# Mutating a nanobody against L-rhamnose mutarotase

The target was a bacterial L-rhamnose mutarotase, an enzyme that interconverts the α and β forms of rhamnose. The site spanned a helical region and an adjoining loop, where acidic side chains lay alongside tryptophans.

Target sequence: MQRVAQIIRLKPEVIQEYKRIHAAVWPGVLEQIHGSGIRNYSIFLREPENLLFAYFEYHGDDLAADMARMADDPTTQEWWKVTDPMQSPLETIAEGEWWAGAEEVFHTD

Starting nanobody (VHH) sequence: QLQLVESGGGLVQAGGSMRLSCAASRNIYRSYMGWHRQAPGKQRELVAKILGGRIDYADSVKGRFTISRDNTKNTVYLQMNSLKVEDTAVYYCAAPWYGDPRRYWGQGTQVTVSS

This is the structural model for those sequences.
């Protein structure tokens, strides 16, 4: 099991809509998340900085392969067409990132 | 798998203009997209890249080339103006995916600039 933490900025003009659609995420998107080995997936919003913090636990065998399969899923692609324009990647992202990865510096059960 | 298909290449006179297109088989909005080129006997070099609002150009093409994207068509463009003979190359669209050891490349499109 691998713990993953990620950060992206949310555009201020879409905060209410972002919250609204995440209260009822499309069932096909949820199915793809679960089918990719993702569990305990939470997204937190910090205002007024408008930062989104995502945390999830990955239980699969190959995270990169599962992320690539998720990116090929048609329902997930339609969902990302809605959510991606709401977000602004951090200036310090690595090539190929959208959400910025974060290093785990502490864990306790 | 992501597939990338370039089009729009051909023969053009120096000083002319040409627009290349790269059609992707899936949504590319969150993908870092780039154009590279390879002239005969040279290494492949980055020409332009785009992710969100961040655009970067090779020094040799600044002011002459413009990269853009249309996310509704899953397409990236390279507008090439004031073409020079040294711009002659095979142009490749690329979409590196962070964390994936495989880089996605198109098959390339030939651009030939004649004097």
């Amino acid at each position: 099991m691998q713990r993953v933490a990620q950060i992206i900025r949310l555009k201020p003009e879409v905060i209410q809509e972002y919250k609204r659609i995440h209260a009822a995420v499309w069932p096909g998107v949820l199915e793809q998340i679960h089918g990719s080995g993702i569990r305990n997936y939470s997204i937190f919003l910090r205002e007024p900085e408008n930062l989104l913090f995502a945390y999830f636990e990955y239980h699969g065998d190959d995270l990169a392969a599962d992320m690539a399969r998720m990116a090929d899923d048609p329902t997930t692609q339609e969902w990302w067409k809605v959510t991606d324009p709401m977000q602004s990647p951090l200036e310090t992202i690595a090539e190929g990132e959208w959400w910025a990865g974060a290093e785990e510096v502490f864990h306790t059960d | 798998q992501l597939q990338l298909v370039e089009s729009g290449g051909g023969l053009v006179q120096a000083g002319g203009s040409m627009r290349l297109s790269c059609a992707a088989s899936r949504n590319i909005y969150r993908s870092y997209m780039g154009w590279h080129r390879q002239a005969p006997g040279k290494q492949r070099e980055l020409v332009a890249k785009i992710l969100g609002g961040r655009i970067d150009y090779a020094d040799s093409v600044k002011g002459r080339f413009t990269i853009s994207r249309d996310n509704t068509k899953n397409t990236v463009y390279l507008q090439m103006n004031s073409l020079k003979v040294e711009d002659t190359a095979v142009y490749y669209c690329a979409a590196p995916w962070y964390g994936d050891p495989r880089r996605y490349w198109g098959q390339g499109t030939q651009v030939t600039v004649s004097s």

Every structure and outcome below was predicted by computer, and none was measured. Each step mutated the current lead, the best design up to that point, and was compared with it. CDR1, CDR2 and CDR3 denote the nanobody's binding loops.

## Step 1: Arg54→Gly

Arg54→Gly in CDR2 ranked worse than the starting design. The arginine had only grazed target Leu90, Glu91 and Ile93, yet the mutant could not be placed reliably. Losing a positive charge near an acidic loop may have mattered, though such light contacts left the cause uncertain.

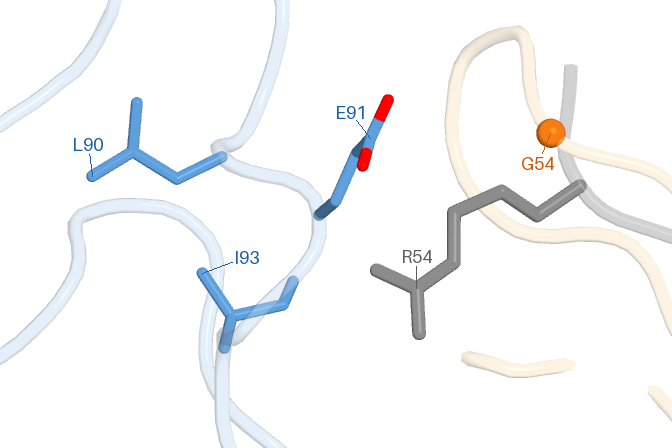
Arg54→Gly is shown near target Leu90, Glu91 and Ile93, with the old side chain gray, the new one orange and target residues blue. In every panel, a dashed line is a polar contact in that particular model; some don't hold up in repeat predictions, and the text doesn't count them.

## Step 2: Arg30→Tyr and Tyr98→Arg

Together, Arg30→Tyr in CDR1 and Tyr98→Arg in CDR3 were predicted to be highly damaging. Binder Arg30 had rested against target Trp80 and Trp98 and formed a salt bridge with Asp84, while binder Tyr98 had lain against target Glu97. The mutant had no dependable pose, and either change could have been responsible.

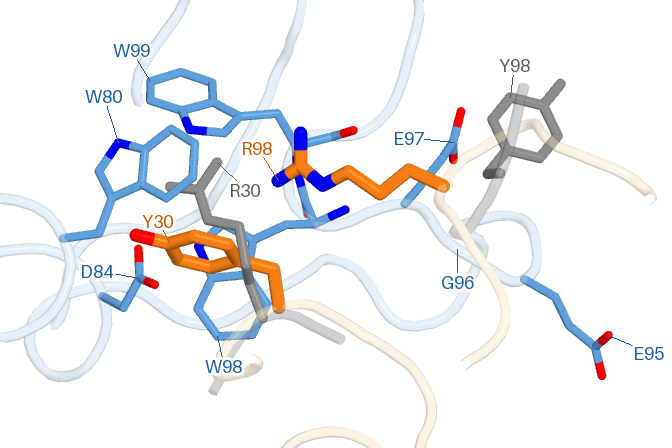
Arg30→Tyr and Tyr98→Arg are overlaid on the earlier pose, near target Trp80, Asp84, Glu97 and Trp98.

## Step 3: Asn27→Asp and Tyr29→Leu

The CDR1 pair Asn27→Asp and Tyr29→Leu was predicted to diminish binding sharply. Asn27 had brushed target Gln77, Trp80 and Lys81, and Tyr29 had covered target Asp84, Pro85 and Trp98. No convincing complex emerged. An extra acid facing an acidic site and the loss of an aromatic ring were both plausible causes.

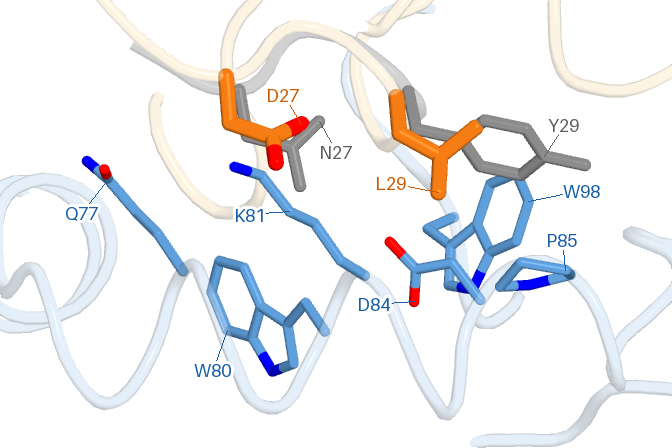
Asn27→Asp and Tyr29→Leu appear beside target Gln77, Trp80, Lys81, Asp84, Pro85 and Trp98.

## Step 4: Lys49→Ala and Tyr98→Met

With Lys49→Ala in CDR2 and Tyr98→Met in CDR3, the design ranked far worse. Alanine could not reproduce the lysine's salt bridge to target Glu95, and methionine replaced the flat ring that had met target Glu97. The new contacts were unresolved, and the two effects could not be separated.

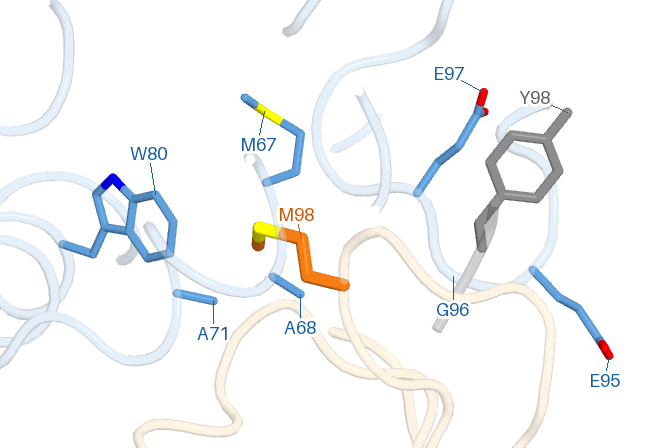
Tyr98→Met is superimposed on the earlier pose, near target Met67, Trp80 and Glu97.

## Step 5: Asn27→Lys

Asn27→Lys in CDR1 was predicted to be deleterious. The asparagine had made only glancing contact with target Gln77, Trp80 and Lys81, and the mutant's placement was uncertain. Repulsion from target Lys81 was one possible reason, since even an acidic site can have spots that disfavor positive charge.

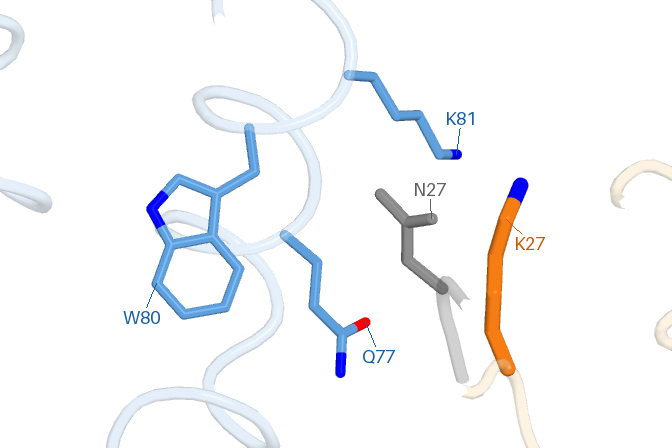
Asn27→Lys is drawn with target Gln77, Trp80 and Lys81.

## Step 6: Arg30→Phe

The CDR1 mutant Arg30→Phe was predicted to bind far worse, leaving the starting design as the current lead. No trustworthy pose was found. Phenylalanine might in principle stack on target Trp80 and Trp98, but it cannot pair with Asp84. Arginine's flat, charged tip can do both, which may explain why neither ring tried here replaced it.

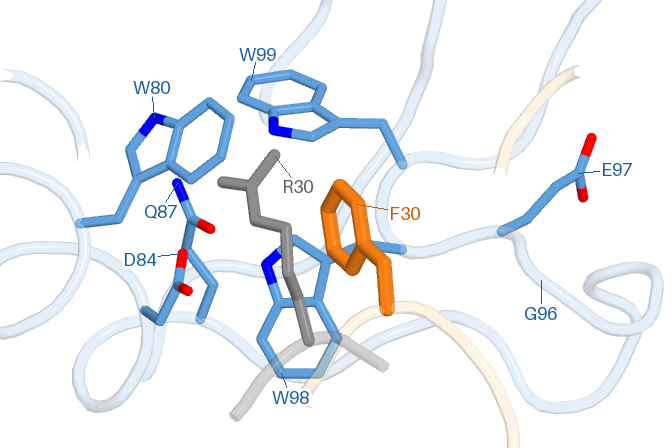
Arg30→Phe is laid onto the earlier pose, beside target Trp80, Asp84 and Trp98.

## Step 7: Asn27→Tyr and Pro96→Ser

Asn27→Tyr in CDR1 with Pro96→Ser in CDR3 was predicted to boost binding greatly, and both were carried forward in the current lead. Tyr27 settled against target Gln77, Trp80 and Lys81, which asparagine had only skimmed, and hydrogen-bonded to Asp84. Whereas binder Pro96 had scarcely reached target Gly96, serine lay against target Glu95 and hydrogen-bonded to it.

Elsewhere, binder Arg26 lost its packing with target Ala71, as did binder Leu51 with target Trp98. Both mutations added contacts, so this step alone could not assign the credit.

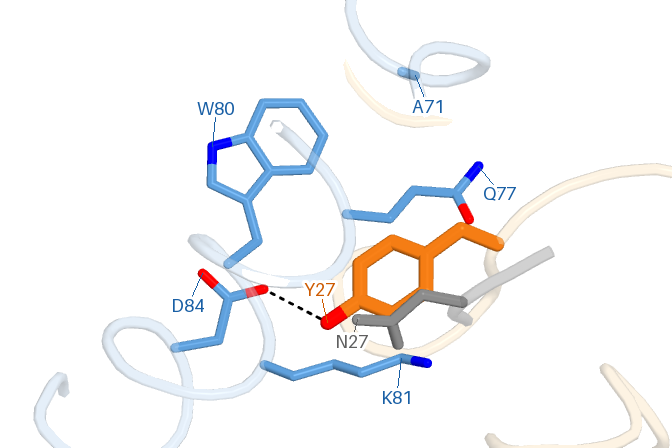
Asn27→Tyr is shown with target Ala71, Gln77, Trp80, Lys81 and Asp84.

## Step 8: Gly52→Leu and Arg54→Tyr

Against the new lead, Gly52→Leu and Arg54→Tyr in CDR2 ranked far worse. Gly52 had sat lightly by target Pro89, Ile93 and Trp98, and leucine now pressed against Asp84 and Trp98. Binder Arg54 had hydrogen-bonded to the backbone of target Pro89 and leaned on Glu91, whereas tyrosine contacted Pro89 and Trp98. The added packing apparently did not offset the lost hydrogen bond or possible crowding at position 52.

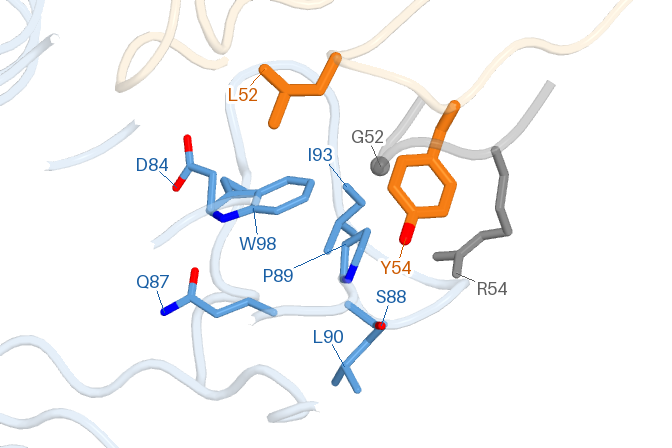
Gly52→Leu and Arg54→Tyr appear among target Asp84, Pro89, Ile93 and Trp98.

## Step 9: Arg54→Pro and Asp100→Glu

Arg54→Pro in CDR2 plus Asp100→Glu in CDR3 was predicted to diminish binding. Proline made no lasting contact, giving up the arginine's hold on target Pro89 and Glu91. Either acid at binder position 100 merely grazed target Gly96. The contacts pointed to position 54, although the pairing left that unproven.

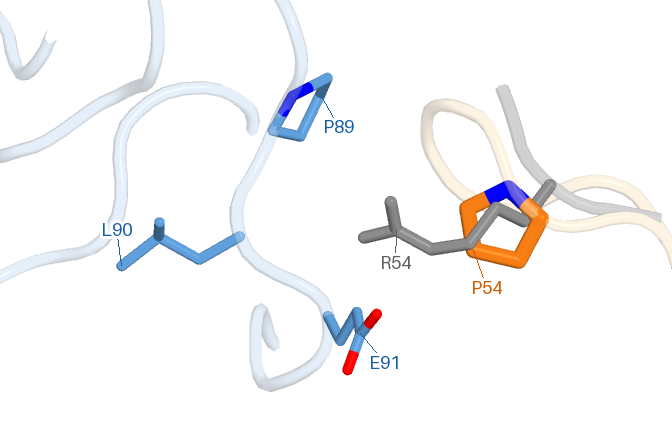
Arg54→Pro is pictured next to target Pro89, Leu90 and Glu91.

## Step 10: Tyr29→Phe and Tyr98→Arg

A design carrying Tyr29→Phe in CDR1 and Tyr98→Arg in CDR3 was predicted to bind worse. Phe29 kept contact with target Asp84 and Trp98 but lost Pro85. In the current lead, binder Tyr98 hydrogen-bonded to target Gln6 and nestled among Trp80, Glu97 and Trp98, of which arginine retained only Trp80. Either loss could have contributed.

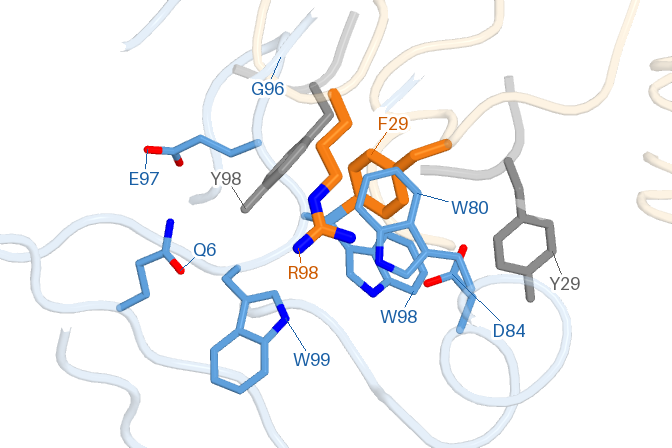
Tyr29→Phe and Tyr98→Arg are drawn with target Gln6, Trp80, Asp84, Glu97 and Trp98.

## Step 11: Gly52→Met and Arg103→Ser

Combining Gly52→Met in CDR2 with Arg103→Ser in CDR3 was predicted to be severely deleterious. Serine removed a salt bridge to target Glu95, while methionine added bulk where glycine had just reached target Pro89, Ile93 and Trp98. The binder found no well-defined position, and the cost could not be divided between the mutations.

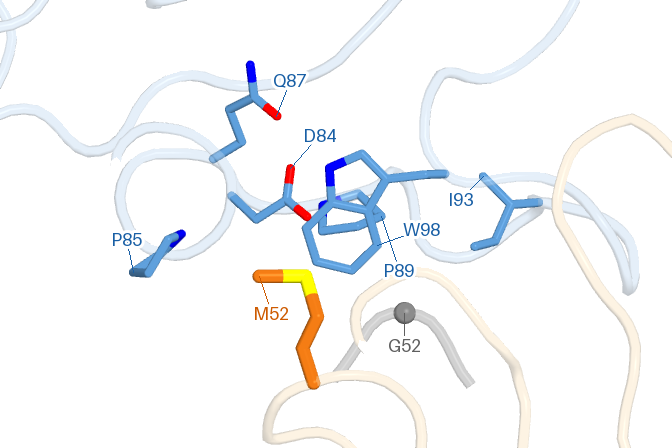
Gly52→Met is overlaid on the earlier pose, near target Pro89, Ile93 and Trp98.

## Step 12: Ser96→Ile and Pro101→Ser

The CDR3 mutations Ser96→Ile and Pro101→Ser were predicted to be roughly neutral and were not kept. Ile96 still lay against target Glu95, without the hydrogen bond. Binder position 101 went from brushing target Glu95 and Gly96 to brushing only Gly96.

Binder Leu51 traded target Ile93 for Trp98, binder Tyr32 left target Glu95, and the backbone hydrogen bond between binder Gly99 and target Gly96 disappeared. The contacts did not explain why these losses cost so little, but serine's hydroxyl at position 96 seemed dispensable in this combination.

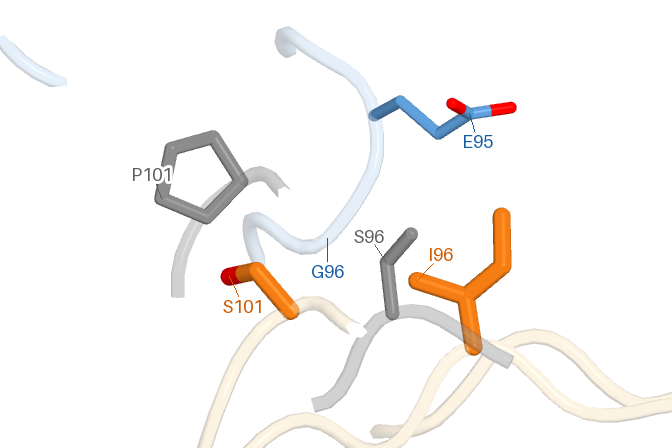
Ser96→Ile and Pro101→Ser are shown beside target Glu95 and Gly96.

## Step 13: Asp100→Tyr

Asp100→Tyr in CDR3 ranked far worse. The aspartate had hardly met target Gly96, so lost contacts could not account for a mutant with no credible pose. A bulky ring may have altered the shape of the loop.

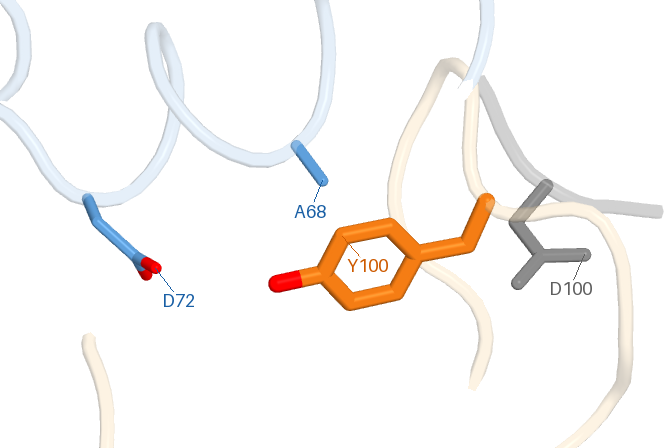
Asp100→Tyr appears with target Ala68 and Asp72.

## Step 14: Tyr98→Arg

On its own, Tyr98→Arg in CDR3 was predicted to be damaging. Arginine stayed against target Trp98 but lost the packing with Trp80 and Glu97 and the hydrogen bond to Gln6. Despite the nearby acids, this spot seemed to suit a hydroxyl-bearing ring better than a flexible positive side chain.

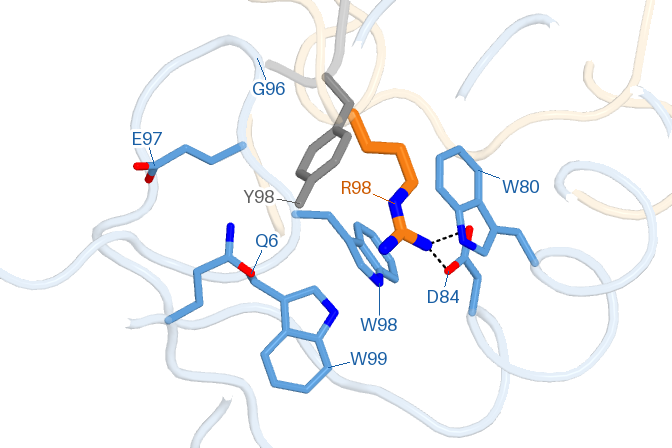
Tyr98→Arg is shown among target Gln6, Trp80, Glu97 and Trp98.

## Step 15: Arg30→Ile and Leu51→Val

Arg30→Ile in CDR1 and Leu51→Val in CDR2 were together predicted to diminish binding greatly. Isoleucine lacked the charge and reach with which arginine had engaged target Asp84, Trp80 and Trp98, and valine shortened a side chain resting on target Ile93. The complex could not be modelled with confidence. This agreed with the earlier replacements of binder Arg30, though valine may have shared the blame.

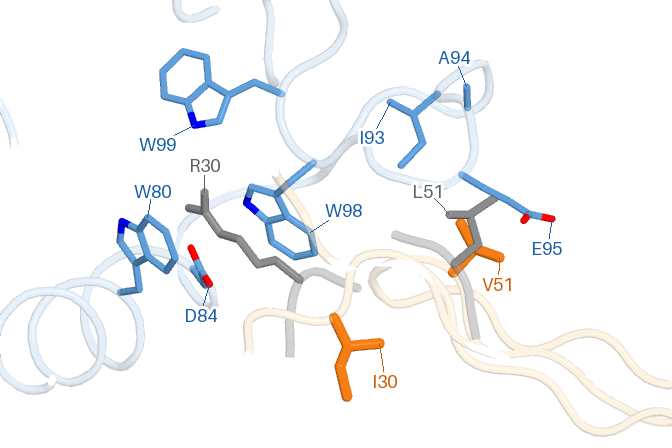
Arg30→Ile and Leu51→Val are superimposed on the earlier pose, near target Trp80, Asp84, Ile93 and Trp98.

## Step 16: Gly52→Arg and Gly99→Gln

With Gly52→Arg in CDR2 and Gly99→Gln in CDR3, the nanobody was predicted to bind far worse. Gly52 had skirted target Pro89, Ile93 and Trp98, and Gly99 had hydrogen-bonded to target Gly96, backbone to backbone. No clear binding mode remained. Glycine permits close approaches and unusual backbone angles, which either position may have needed.

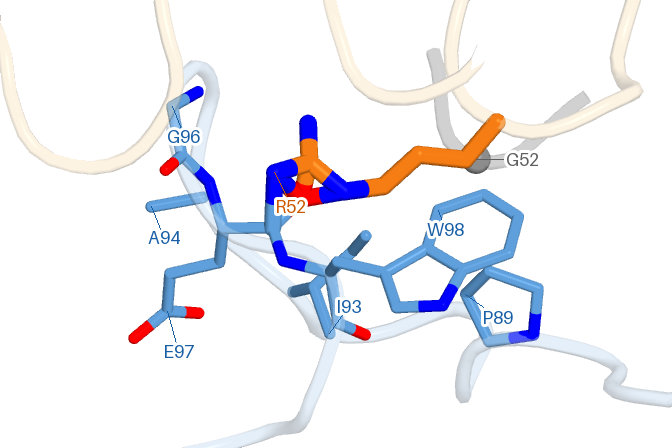
Gly52→Arg is drawn near target Pro89, Ile93 and Trp98.

## Step 17: Tyr98→Val

Tyr98→Val in CDR3 was predicted to be strongly deleterious. Valine only skimmed target Gly96, Glu97 and Trp98, and the tyrosine's contacts with target Gln6 and Trp80 were gone. The drop was larger than with arginine alone, suggesting that a long side chain could partly fill this space while a short one could not.

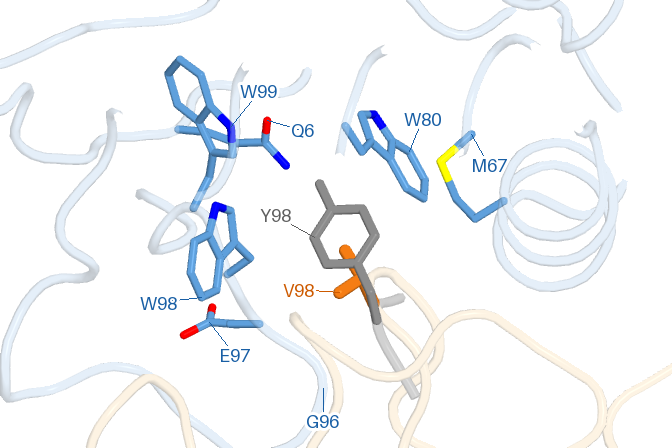
Tyr98→Val is pictured with target Gln6, Trp80, Gly96, Glu97 and Trp98.

## Step 18: Gly52→Met

The single CDR2 mutation Gly52→Met ranked far worse. Glycine had made only faint contact with target Pro89, Ile93 and Trp98, but replacing it was enough to leave the pose unresolved. Every variant with a large residue here fared much worse, so the position probably needed glycine's small size or backbone freedom.

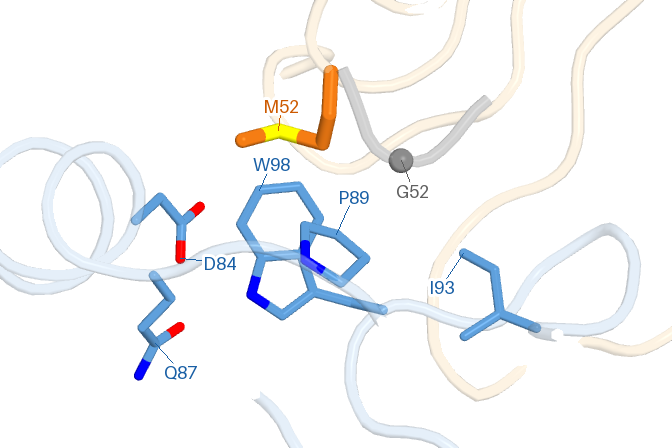
Gly52→Met appears beside target Asp84, Gln87, Pro89, Ile93 and Trp98.

## Step 19: Tyr27→Asn

Tyr27→Asn, restoring the original CDR1 residue, was predicted to be beneficial and gave a new lead. Tyrosine's packing with target Gln77, Trp80 and Lys81 and its hydrogen bond to Asp84 were lost. Asparagine instead sat against target Ala71 and hydrogen-bonded to that residue's backbone and to Asp72.

Binder Tyr29 also left target Pro85 and Trp98, and binder Tyr98 left target Glu97. With Ser96 present in the binder, the smaller residue may have let CDR1 settle more favorably along the helical region.

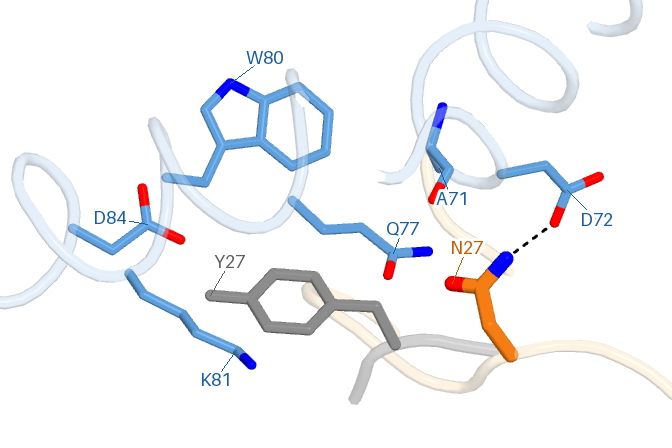
Tyr27→Asn is shown with target Ala71, Asp72, Gln77, Trp80, Lys81 and Asp84.

## The final design

The best design came from step 19: QLQLVESGGGLVQAGGSMRLSCAASRNIYRSYMGWHRQAPGKQRELVAKILGGRIDYADSVKGRFTISRDNTKNTVYLQMNSLKVEDTAVYYCAASWYGDPRRYWGQGTQVTVSS

It ranked far better than the start, and its interface was modelled with confidence. Because position 27 had reverted, Pro96→Ser was the only net mutation and accounted for the predicted gain. The tyrosine introduced alongside it had looked productive from its contacts, yet the design ranked better without it.

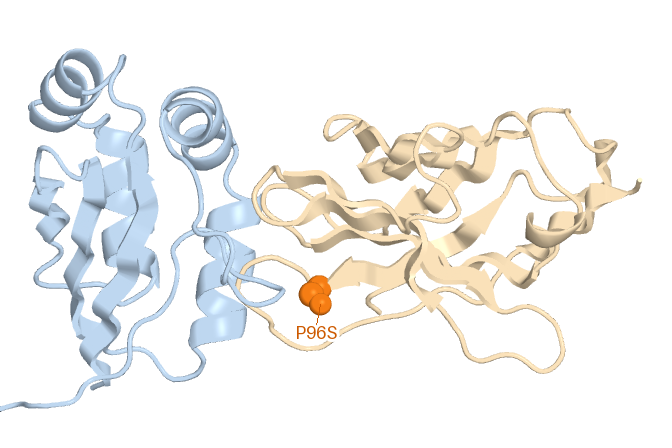
The final complex is shown with the target pale blue, the binder pale orange and the side chain changed by Pro96→Ser as orange spheres.

## What this target wants from a binder

The predictions favored arginine at binder position 30 and tyrosine at 98, both meeting target Trp80 and Trp98. The arginine also paired with target Asp84, and the tyrosine reached target Met67.

Around target Glu95, they favored binder Ser96 as a hydrogen-bond partner, Arg103 for a salt bridge and Tyr32 for packing. Since isoleucine at 96 was tolerated in a double mutant, removing proline may have mattered more than adding a hydroxyl. Along the same target loop, binder Leu51 supplied a hydrophobic contact with Ile93 and Ala94, while binder Arg54 and Gly99 hydrogen-bonded to the backbone. On the helical side, binder Arg26 and a small, polar Asn27 engaged target Asp72, and binder Tyr29 rested on target Trp80.

The predictions disfavored bulk at binder position 52, aromatic or aliphatic replacements for Arg30, arginine or valine at 98, loss of Arg54, lysine at 27 and tyrosine at 100. They also favored keeping some residues that hardly touched the target, most clearly the binder's Gly52.